The target was a SufD family Fe-S cluster assembly protein from Faecalibaculum rodentium, possibly just one domain of it. The site ran across a series of strands rich in hydrophobic side chains, bordered by loops carrying charged ones. The binder was a 63-residue minibinder with three helices.

Target sequence: MERRLTGRHDSTLEAENGRLELMAESGSHGALLLKAGGQVRTLDLSLRCDRDSELRVLILRESSDDLTITLSADVHSQADLKIGLLDLEKGFLEFRGEIRLKEPGASADLYTGELVGEGVRKKNDLQVVSETDHTFGNMHNFAVLHRAADYDMVAAGKIVKGARGSESHQETRVLTLDADHKTRVLPIL

Starting binder: MILKFIKQFFGKIIEFINDLGKKSASKDLHKDFFKILKKAEKKFDEELKEEKKKEKKKKKKKK

Predicted structure:
């Protein structure tokens, strides 16, 4: 499915299984609530944020069925992307994502909030790549772990050689409800 | 108390969701974000209560 976002856009969308392409036109701004229900096993989300656009997306998981999310985003000149995943469900999660800050002034924040239930595995492989000067990439990852939870978070803020004035920050915070769990948090600068 | 604790741990994600609600021009979307925050608080409270029950059972079995 493909959707162009123009002007001021605010909506709620029930995700379909498979590919979703969102293109925020230059100067557009708005928020999207993207609900991933039981009909969704894979969500391949592709975002393009054109010059001066402001896009806010929250992915809300609404099913305990196993879920794979792949995120690919290009953020252009002076565009601002904020995208988050809220996953409070007990099913397996694989979240792979790359946000590319393509042109000067591009900014992105990636948020994850995950509850990792007893005996559940959730794995995340996320990166925000500053491909040029004066870009700003941030990741904000938070998890609550139960006994025997398996939480894997690889978070990379990459600044391409020569990308002057670009900034990257990663924050991952974990609350454990019990001592018996498996955790990997690997921040890469 | 529970909401305060959740806010301390999920601070940025809750702040992000709350900001989405404030910036939305749609009343329906604003309500949806508020419902999501309340569901998150309830879910966390339930999980904390379940872990406390399991810890009490473990201590009784070890005695």

All structures and outcomes here were computed, not measured, so any statement about binding rests on a prediction of the interface. Each variant was built on the running best and compared with it. Residues belong to the binder unless marked as the target's.

## Variant 1: positions 20 and 58

L20W replaced a helix 2 leucine resting against target Arg56, and K58W replaced a helix 3 lysine near the like-charged target Arg147. The variant ranked worse, leaving the starting design as the running best. No reliable binding arrangement emerged. Tryptophan may have been too bulky beside target Arg56, though either swap could have been responsible.

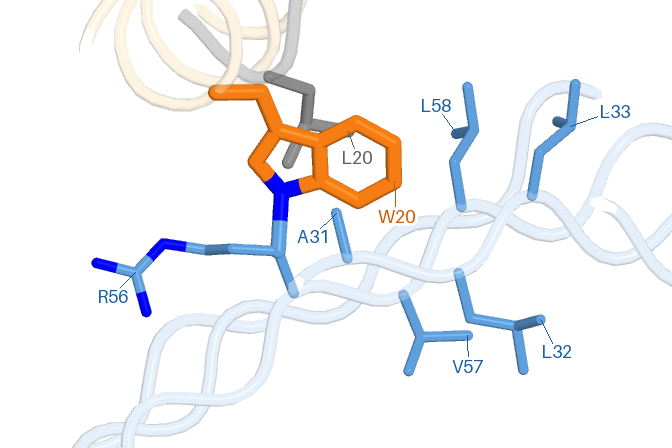
L20W near target Arg56 and Leu58, with the old side chain gray, the new one orange and target residues blue. These views use one predicted model apiece and draw its polar contacts as dashes; the description keeps to bonds found in a majority of the models.

## Variant 2: positions 10, 12, 23 and 24

The swaps were F10L, K12P, K23E and S24T. Phe10 had lain against target Gly113, Phe142 and Val144, and Lys12 against target Tyr111, His140 and Phe142. Lys23 had made a backbone hydrogen bond to target Arg8 while sitting near target Arg56, and Ser24 had grazed target Arg8 and Asp10.

This variant was predicted to bind more tightly and became the running best. Leu10 kept only target Phe142, Pro12 kept the lysine's partners, Glu23 brushed target Arg8, and Thr24 hydrogen-bonded to target Asp10. That bond, relief of charge repulsion, or a proline suiting the start of helix 2 could each have helped.

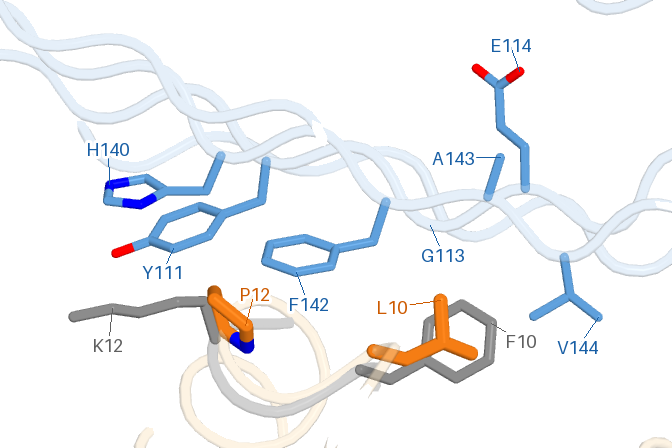
K12P and F10L beside target Tyr111, His140, Phe142 and Val144.

## Variant 3: positions 9 and 51

F9Y added a hydroxyl to a ring touching target Leu175. E51F removed a glutamate that hydrogen-bonded to target His146, formed a salt bridge with target Arg147, touched target Leu177 and sat near target Asp178. The ranking was essentially unchanged, and the running best stayed. Tyr9 still met target Leu175, while Phe51 kept only target Leu177. Escaping the nearby negative charge may have partly offset the lost polar bonds.

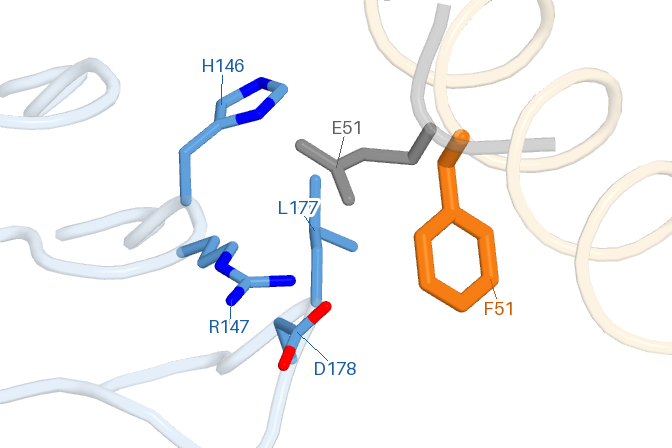
E51F among target His146, Arg147, Leu177 and Asp178.

## Variant 4: positions 33 and 54

Two helix 3 residues changed in F33Y and K54R. Phe33 had rested on target Leu33 and Leu58, and Lys54 had formed a salt bridge with target Glu118. The result was a poorer predicted binder and was dropped. Tyr33 kept the same neighbors but brought a hydroxyl to a greasy patch, while Arg54 lost the salt bridge and lay against the like-charged target Arg147. Either could have been costly.

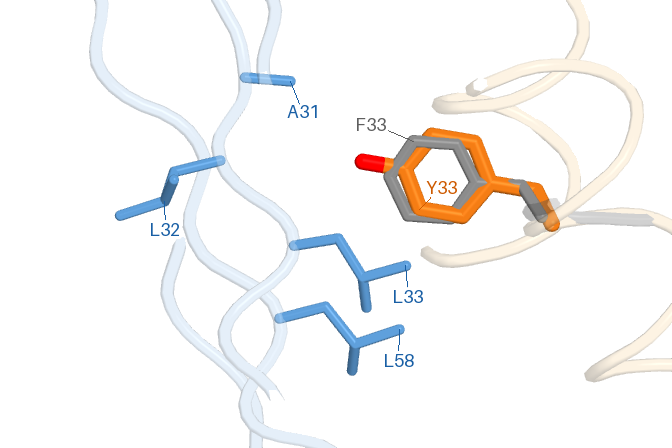
F33Y beside target Leu33 and Leu58.

## Variant 5: positions 25 and 62

A25K altered a loop residue whose backbone hydrogen-bonded to target Asp10, and K62L altered one with no lasting target contact. The pair ranked better and was carried forward. Lys25 kept the backbone bond and Leu62 stayed off the target, so the contacts did not explain the gain.

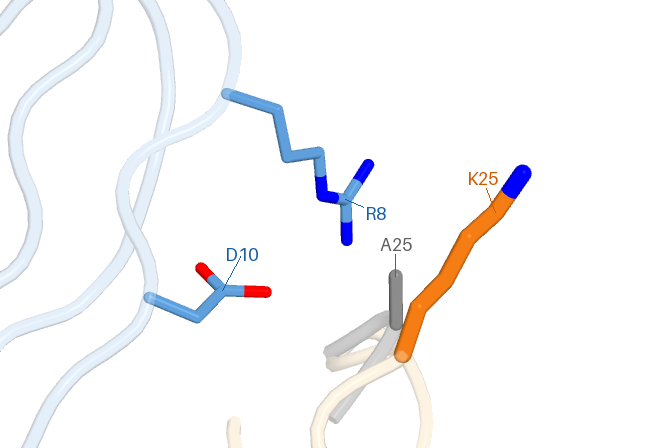
A25K near target Arg8 and Asp10.

## Variant 6: positions 10 and 13

L10V and I13V shortened two hydrophobic side chains. Leu10 had only skimmed target Gly113 and Phe142, whereas Ile13 had sat against target Leu86, Tyr111, Thr112 and Gly113. Predicted binding was weaker, so neither was kept. Val10 leaned on target Phe142, and Val13 no longer reached target Leu86. The smaller side chains probably filled this hydrophobic surface less well.

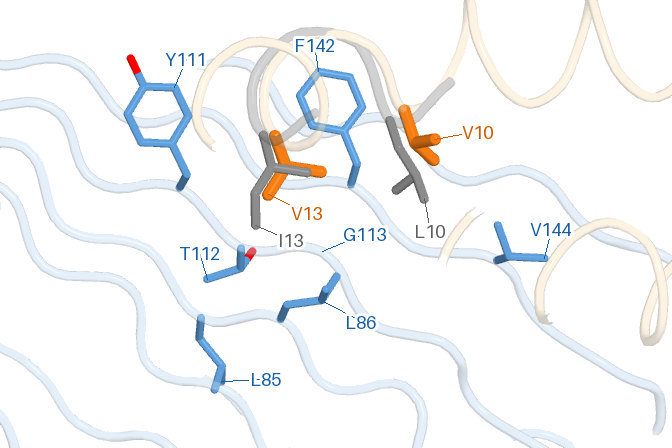
I13V and L10V near target Leu86, Tyr111, Gly113 and Phe142.

## Variant 7: positions 10 and 29

L10E and L29E replaced leucines with glutamates. Leu10 had lightly touched target Gly113 and Phe142, and Leu29 had rested against target Asp10, Ala31 and Leu33. This variant ranked far worse and was discarded. It had no dependable placement on the target. Burying charges against hydrophobic surface is expensive, and Glu29 may also have been repelled by target Asp10.

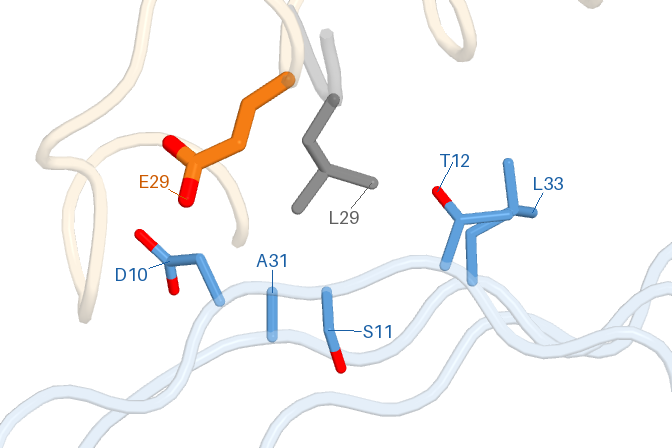
L29E laid onto the earlier design's pose, near target Asp10, Ala31 and Leu33.

## Variant 8: positions 16 and 20

F16L and L20F exchanged a ring and a leucine along helix 2. Phe16 had contacted target Arg56, Val57, Lys82, Ile83 and Tyr111, and Leu20 had contacted target Arg56. A far poorer predicted binder resulted, and the running best stood. The complex could not be modelled with confidence. Leucine may have underfilled the space at 16, or the ring may have fitted badly at 20.

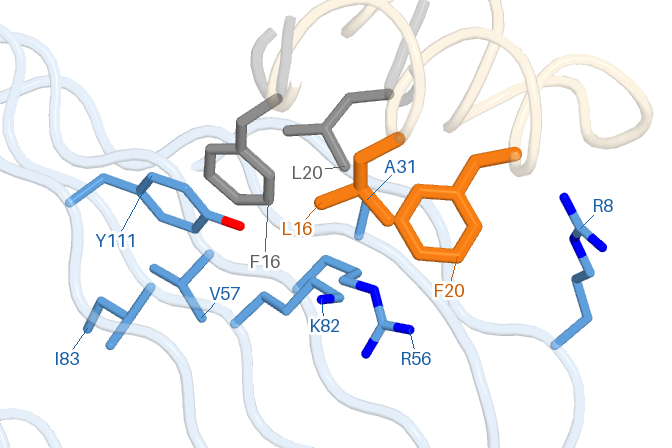
F16L and L20F laid onto the earlier design's pose, near target Arg56, Lys82 and Tyr111.

## Variant 9: positions 14 and 32

I14V trimmed a residue with no persistent target contact. D32E lengthened an aspartate that hydrogen-bonded to target Thr12 and touched target Leu33. The variant was predicted to bind more tightly and took over as the running best. Glu32 gave up the hydrogen bond but kept target Leu33 and reached a salt bridge with target Lys35. That extra reach was the likelier cause, since Val14 remained off the target.

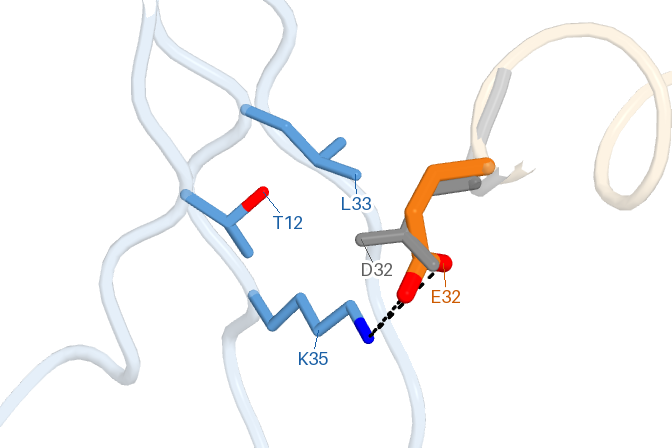
D32E with target Thr12, Leu33 and Lys35.

## Variant 10: positions 8, 9, 13 and 51

This variant combined Q8K, F9Y, I13L and E51F. Gln8 had grazed target Leu175, and Phe9 had touched target Val144 and Leu175. Ile13 had spanned target Gly84 to Leu86 and Tyr111 to Gly113, and Glu51 had engaged target His146, Arg147 and Leu177.

It ranked about level with the running best and was not adopted. Lys8 settled against target Leu175 and Tyr9 kept its partners, but Leu13 retained only target Leu86 and Tyr111, and Phe51 only target Leu177. The contacts did not clearly explain why those losses were tolerated.

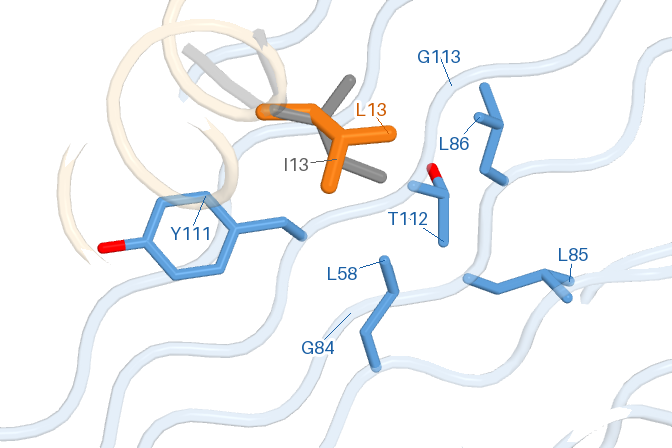
I13L among target Gly84, Leu86, Tyr111 and Gly113.

## Variant 11: positions 9, 10, 13 and 16

Next came F9Y, L10G, I13M and F16W. Phe9 had touched target Val144 and Leu175, Leu10 target Gly113, and Ile13 the strands around target Leu85 and Thr112. Phe16 had met target Val57, Lys82, Ile83 and Tyr111.

The combination was predicted to bind more weakly and was set aside. Trp16 added target Leu58 and Gly84, and Tyr9 traded target Val144 for Phe142. Gly10 hardly reached the target, Met13 lost target Gly84 and Gly113, and Pro12 lost target Tyr111 and Phe142. The larger ring apparently did not make up for looser packing nearby.

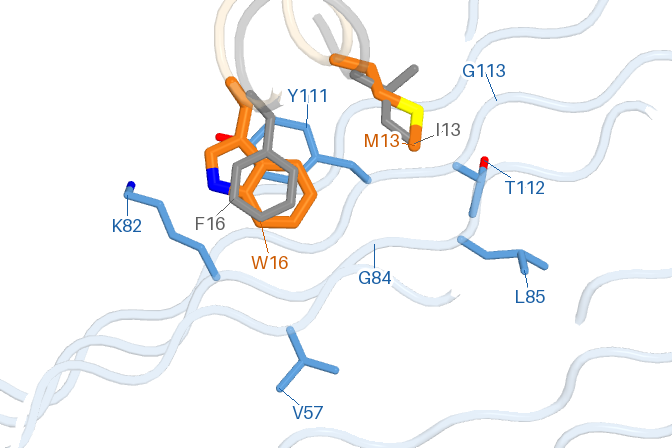
I13M and F16W near target Val57, Lys82, Leu85 and Tyr111.

## Variant 12: positions 10 and 20

L10I changed the branching of the leucine over target Gly113, and L20N put a polar side chain in place of the leucine against target Arg56. The variant ranked far worse and was not kept. Its position on the target was uncertain. Asparagine probably covered the arginine's hydrocarbon stem poorly, although Ile10 could also have contributed.

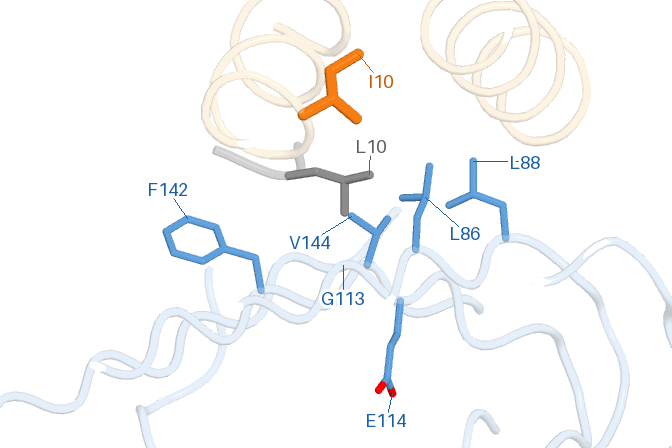
L10I laid onto the earlier design's pose, near target Gly113, Phe142 and Val144.

## Variant 13: positions 13 and 48

I13G removed the side chain spanning target Gly84 to Leu86 and Tyr111 to Gly113, while L48Q replaced a leucine against target Leu177. Predicted binding was far weaker, so the running best remained. Gly13 made no lasting contact, Gln48 only brushed target Leu177, and Phe9 and Leu10 lost contacts too. A new salt bridge from Glu23 to target Arg56 did not compensate. Glycine likely left a cavity and may have loosened helix 2.

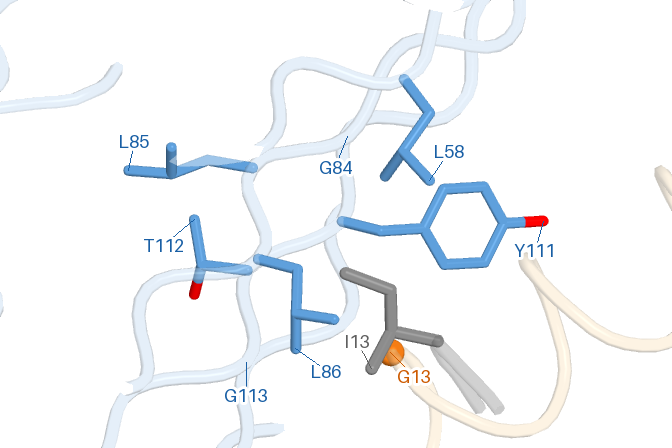
I13G over target Gly84, Leu86, Tyr111 and Gly113.

## Variant 14: positions 10, 13, 51 and 55

L10F, I13L, E51F and E55K came together. Leu10 had touched target Gly113, and Ile13 the strands around target Leu85 and Thr112. Glu51 had engaged target His146, Arg147 and Leu177, and Glu55 target Ala179.

This was a far poorer predicted binder and was dropped. Phe10 met target Phe142 and Val144, Leu13 touched only target Phe142, Phe51 only target Leu177, and Lys55 lost contact. Helix 1 gained backbone hydrogen bonds to target Arg173, while Pro12 and Phe16 lost contacts. Since I13L and E51F had been tolerated in variant 10, the restored ring at 10 may have helped displace helix 2.

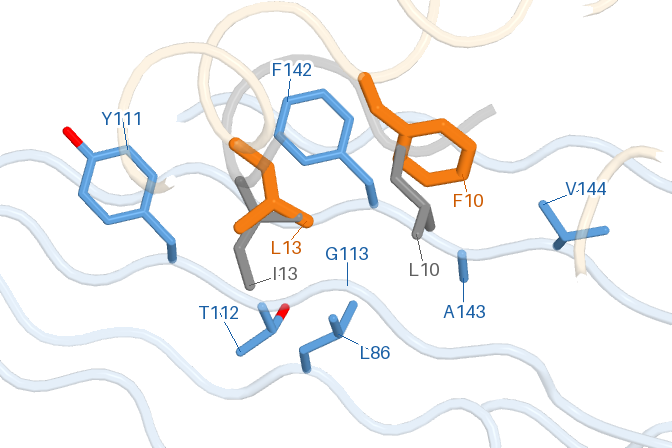
I13L and L10F near target Tyr111, Gly113, Phe142 and Val144.

## Variant 15: positions 9, 13, 20 and 48

The swaps were F9L, I13Y, L20F and L48I. Phe9 had contacted target Val144 and Leu175, Ile13 the strands around target Leu85 and Thr112, Leu20 target Arg56, and Leu48 target Leu177. The variant ranked far worse and went no further. No trustworthy complex was predicted. Tyr13 may have been too large, and Phe20 was also suspect, since every variant that replaced Leu20 had lacked a reliable pose.

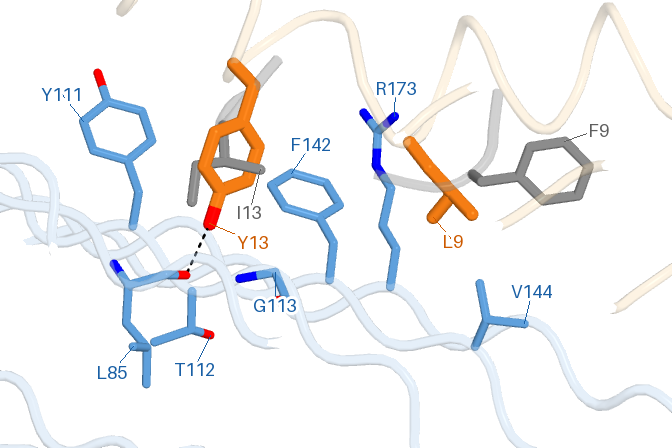
I13Y and F9L near target Leu85, Tyr111, Phe142 and Val144.

## Variant 16: positions 41 and 63

E41Q and K63N neutralized a helix 3 glutamate and the terminal lysine, neither in regular contact with the target. The result was a better predicted binder and became the running best. Both new residues stayed off the target. Elsewhere Leu10 gained target Leu88, and Glu47 lost its packing against target His146. Any effect was presumably indirect, and the contacts gave no clear reason.

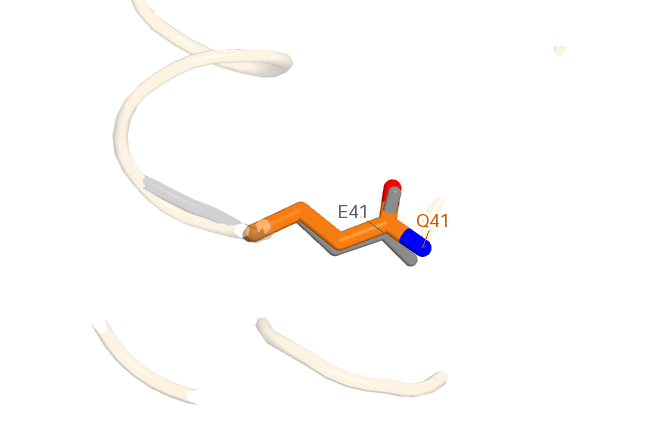
E41Q, with no target residue close enough to be drawn.

## Variant 17: positions 13, 33, 47 and 51

This variant carried I13L, F33Y, E47W and E51T. Ile13 had covered the strands around target Leu85 and Thr112, and Phe33 target Leu33 and Leu58. Both glutamates had hydrogen-bonded to target His146, with Glu47 also touching target Leu115 and Glu51 pairing with target Arg147.

It ranked worse and was not retained. Trp47 spread over target Val144 to His146 and Leu175 to Leu177, hydrogen-bonding to the backbone of target Leu145, and Tyr33 kept its neighbors. However, Leu13 held only target Leu86 and Tyr111, Thr51 only target Leu177, and Leu10 and Thr24 lost contacts. Those losses may have outweighed the tryptophan's added surface.

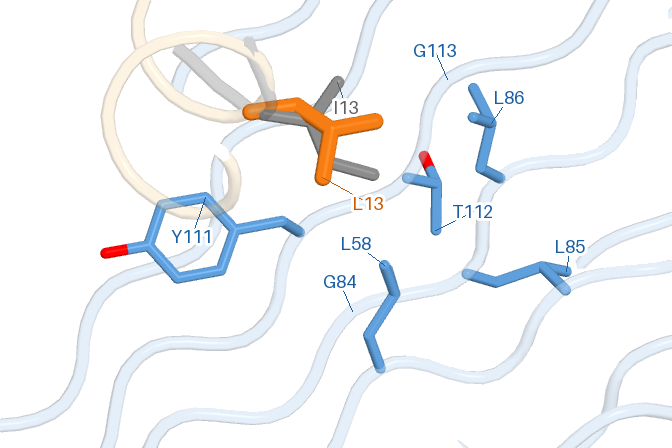
I13L beside target Leu86, Tyr111 and Gly113.

## Variant 18: positions 51 and 60

E51F was paired with K60P. Glu51 had bonded to target His146 and Arg147 and touched target Leu177 and Ala179, while Lys60 had no stable target contact. The variant was predicted to bind more weakly and was rejected. Phe51 kept only target Leu177, Pro60 stayed off the target, and Leu10 lost target Leu88. E51F had appeared in two neutral variants, so proline disrupting helix 3 may have shared the blame.

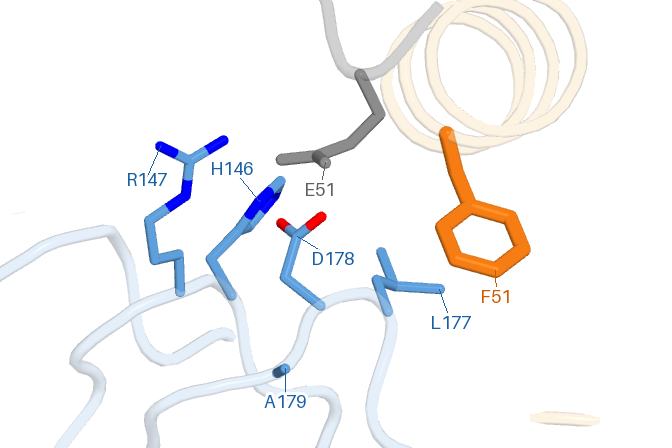
E51F near target His146, Arg147, Leu177 and Ala179.

## The overall best and what the target wants

Variant 16 was the overall best. It carried F10L, K12P, I14V, K23E, S24T, A25K, D32E, E41Q, K62L and K63N, had a confidently predicted interface, and ranked far better than the start.

Final binder: MILKFIKQFLGPIVEFINDLGKETKSKDLHKEFFKILKKAQKKFDEELKEEKKKEKKKKKKLN

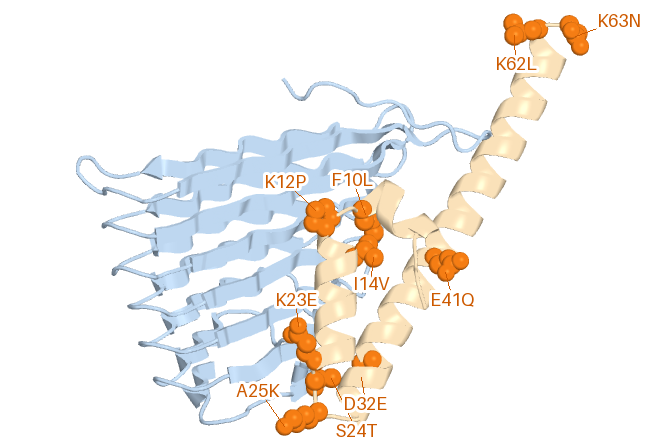
The final complex, with the target pale blue, the binder pale orange and side chains differing from the start as orange spheres.

Because swaps always came in groups, single-position preferences remained inferences. The predictions favored closely fitted hydrophobic side chains across the strands: Ile13 between target Leu86 and Tyr111, Phe16 by target Lys82 and Ile83, and Leu20 against target Arg56. Leu10 and Pro12 flanked that core. Helix 3 added Leu29, Phe33 and Ile36 around target Leu33, with Phe44 and Leu48 farther along.

At the edges, the favored designs had polar partners: Thr24 for target Asp10, Glu32 for target Lys35, Glu47 and Glu51 for target His146, and Lys54 for target Glu118. Glu51 also paired with target Arg147, though it was sometimes replaceable without a predicted loss.

The predictions argued against replacing Leu20, shrinking or greatly enlarging Ile13, putting charges at 10 and 29, or adding a hydroxyl at 33. Tryptophans that covered more of the target did not rescue variants that lost the close fit elsewhere.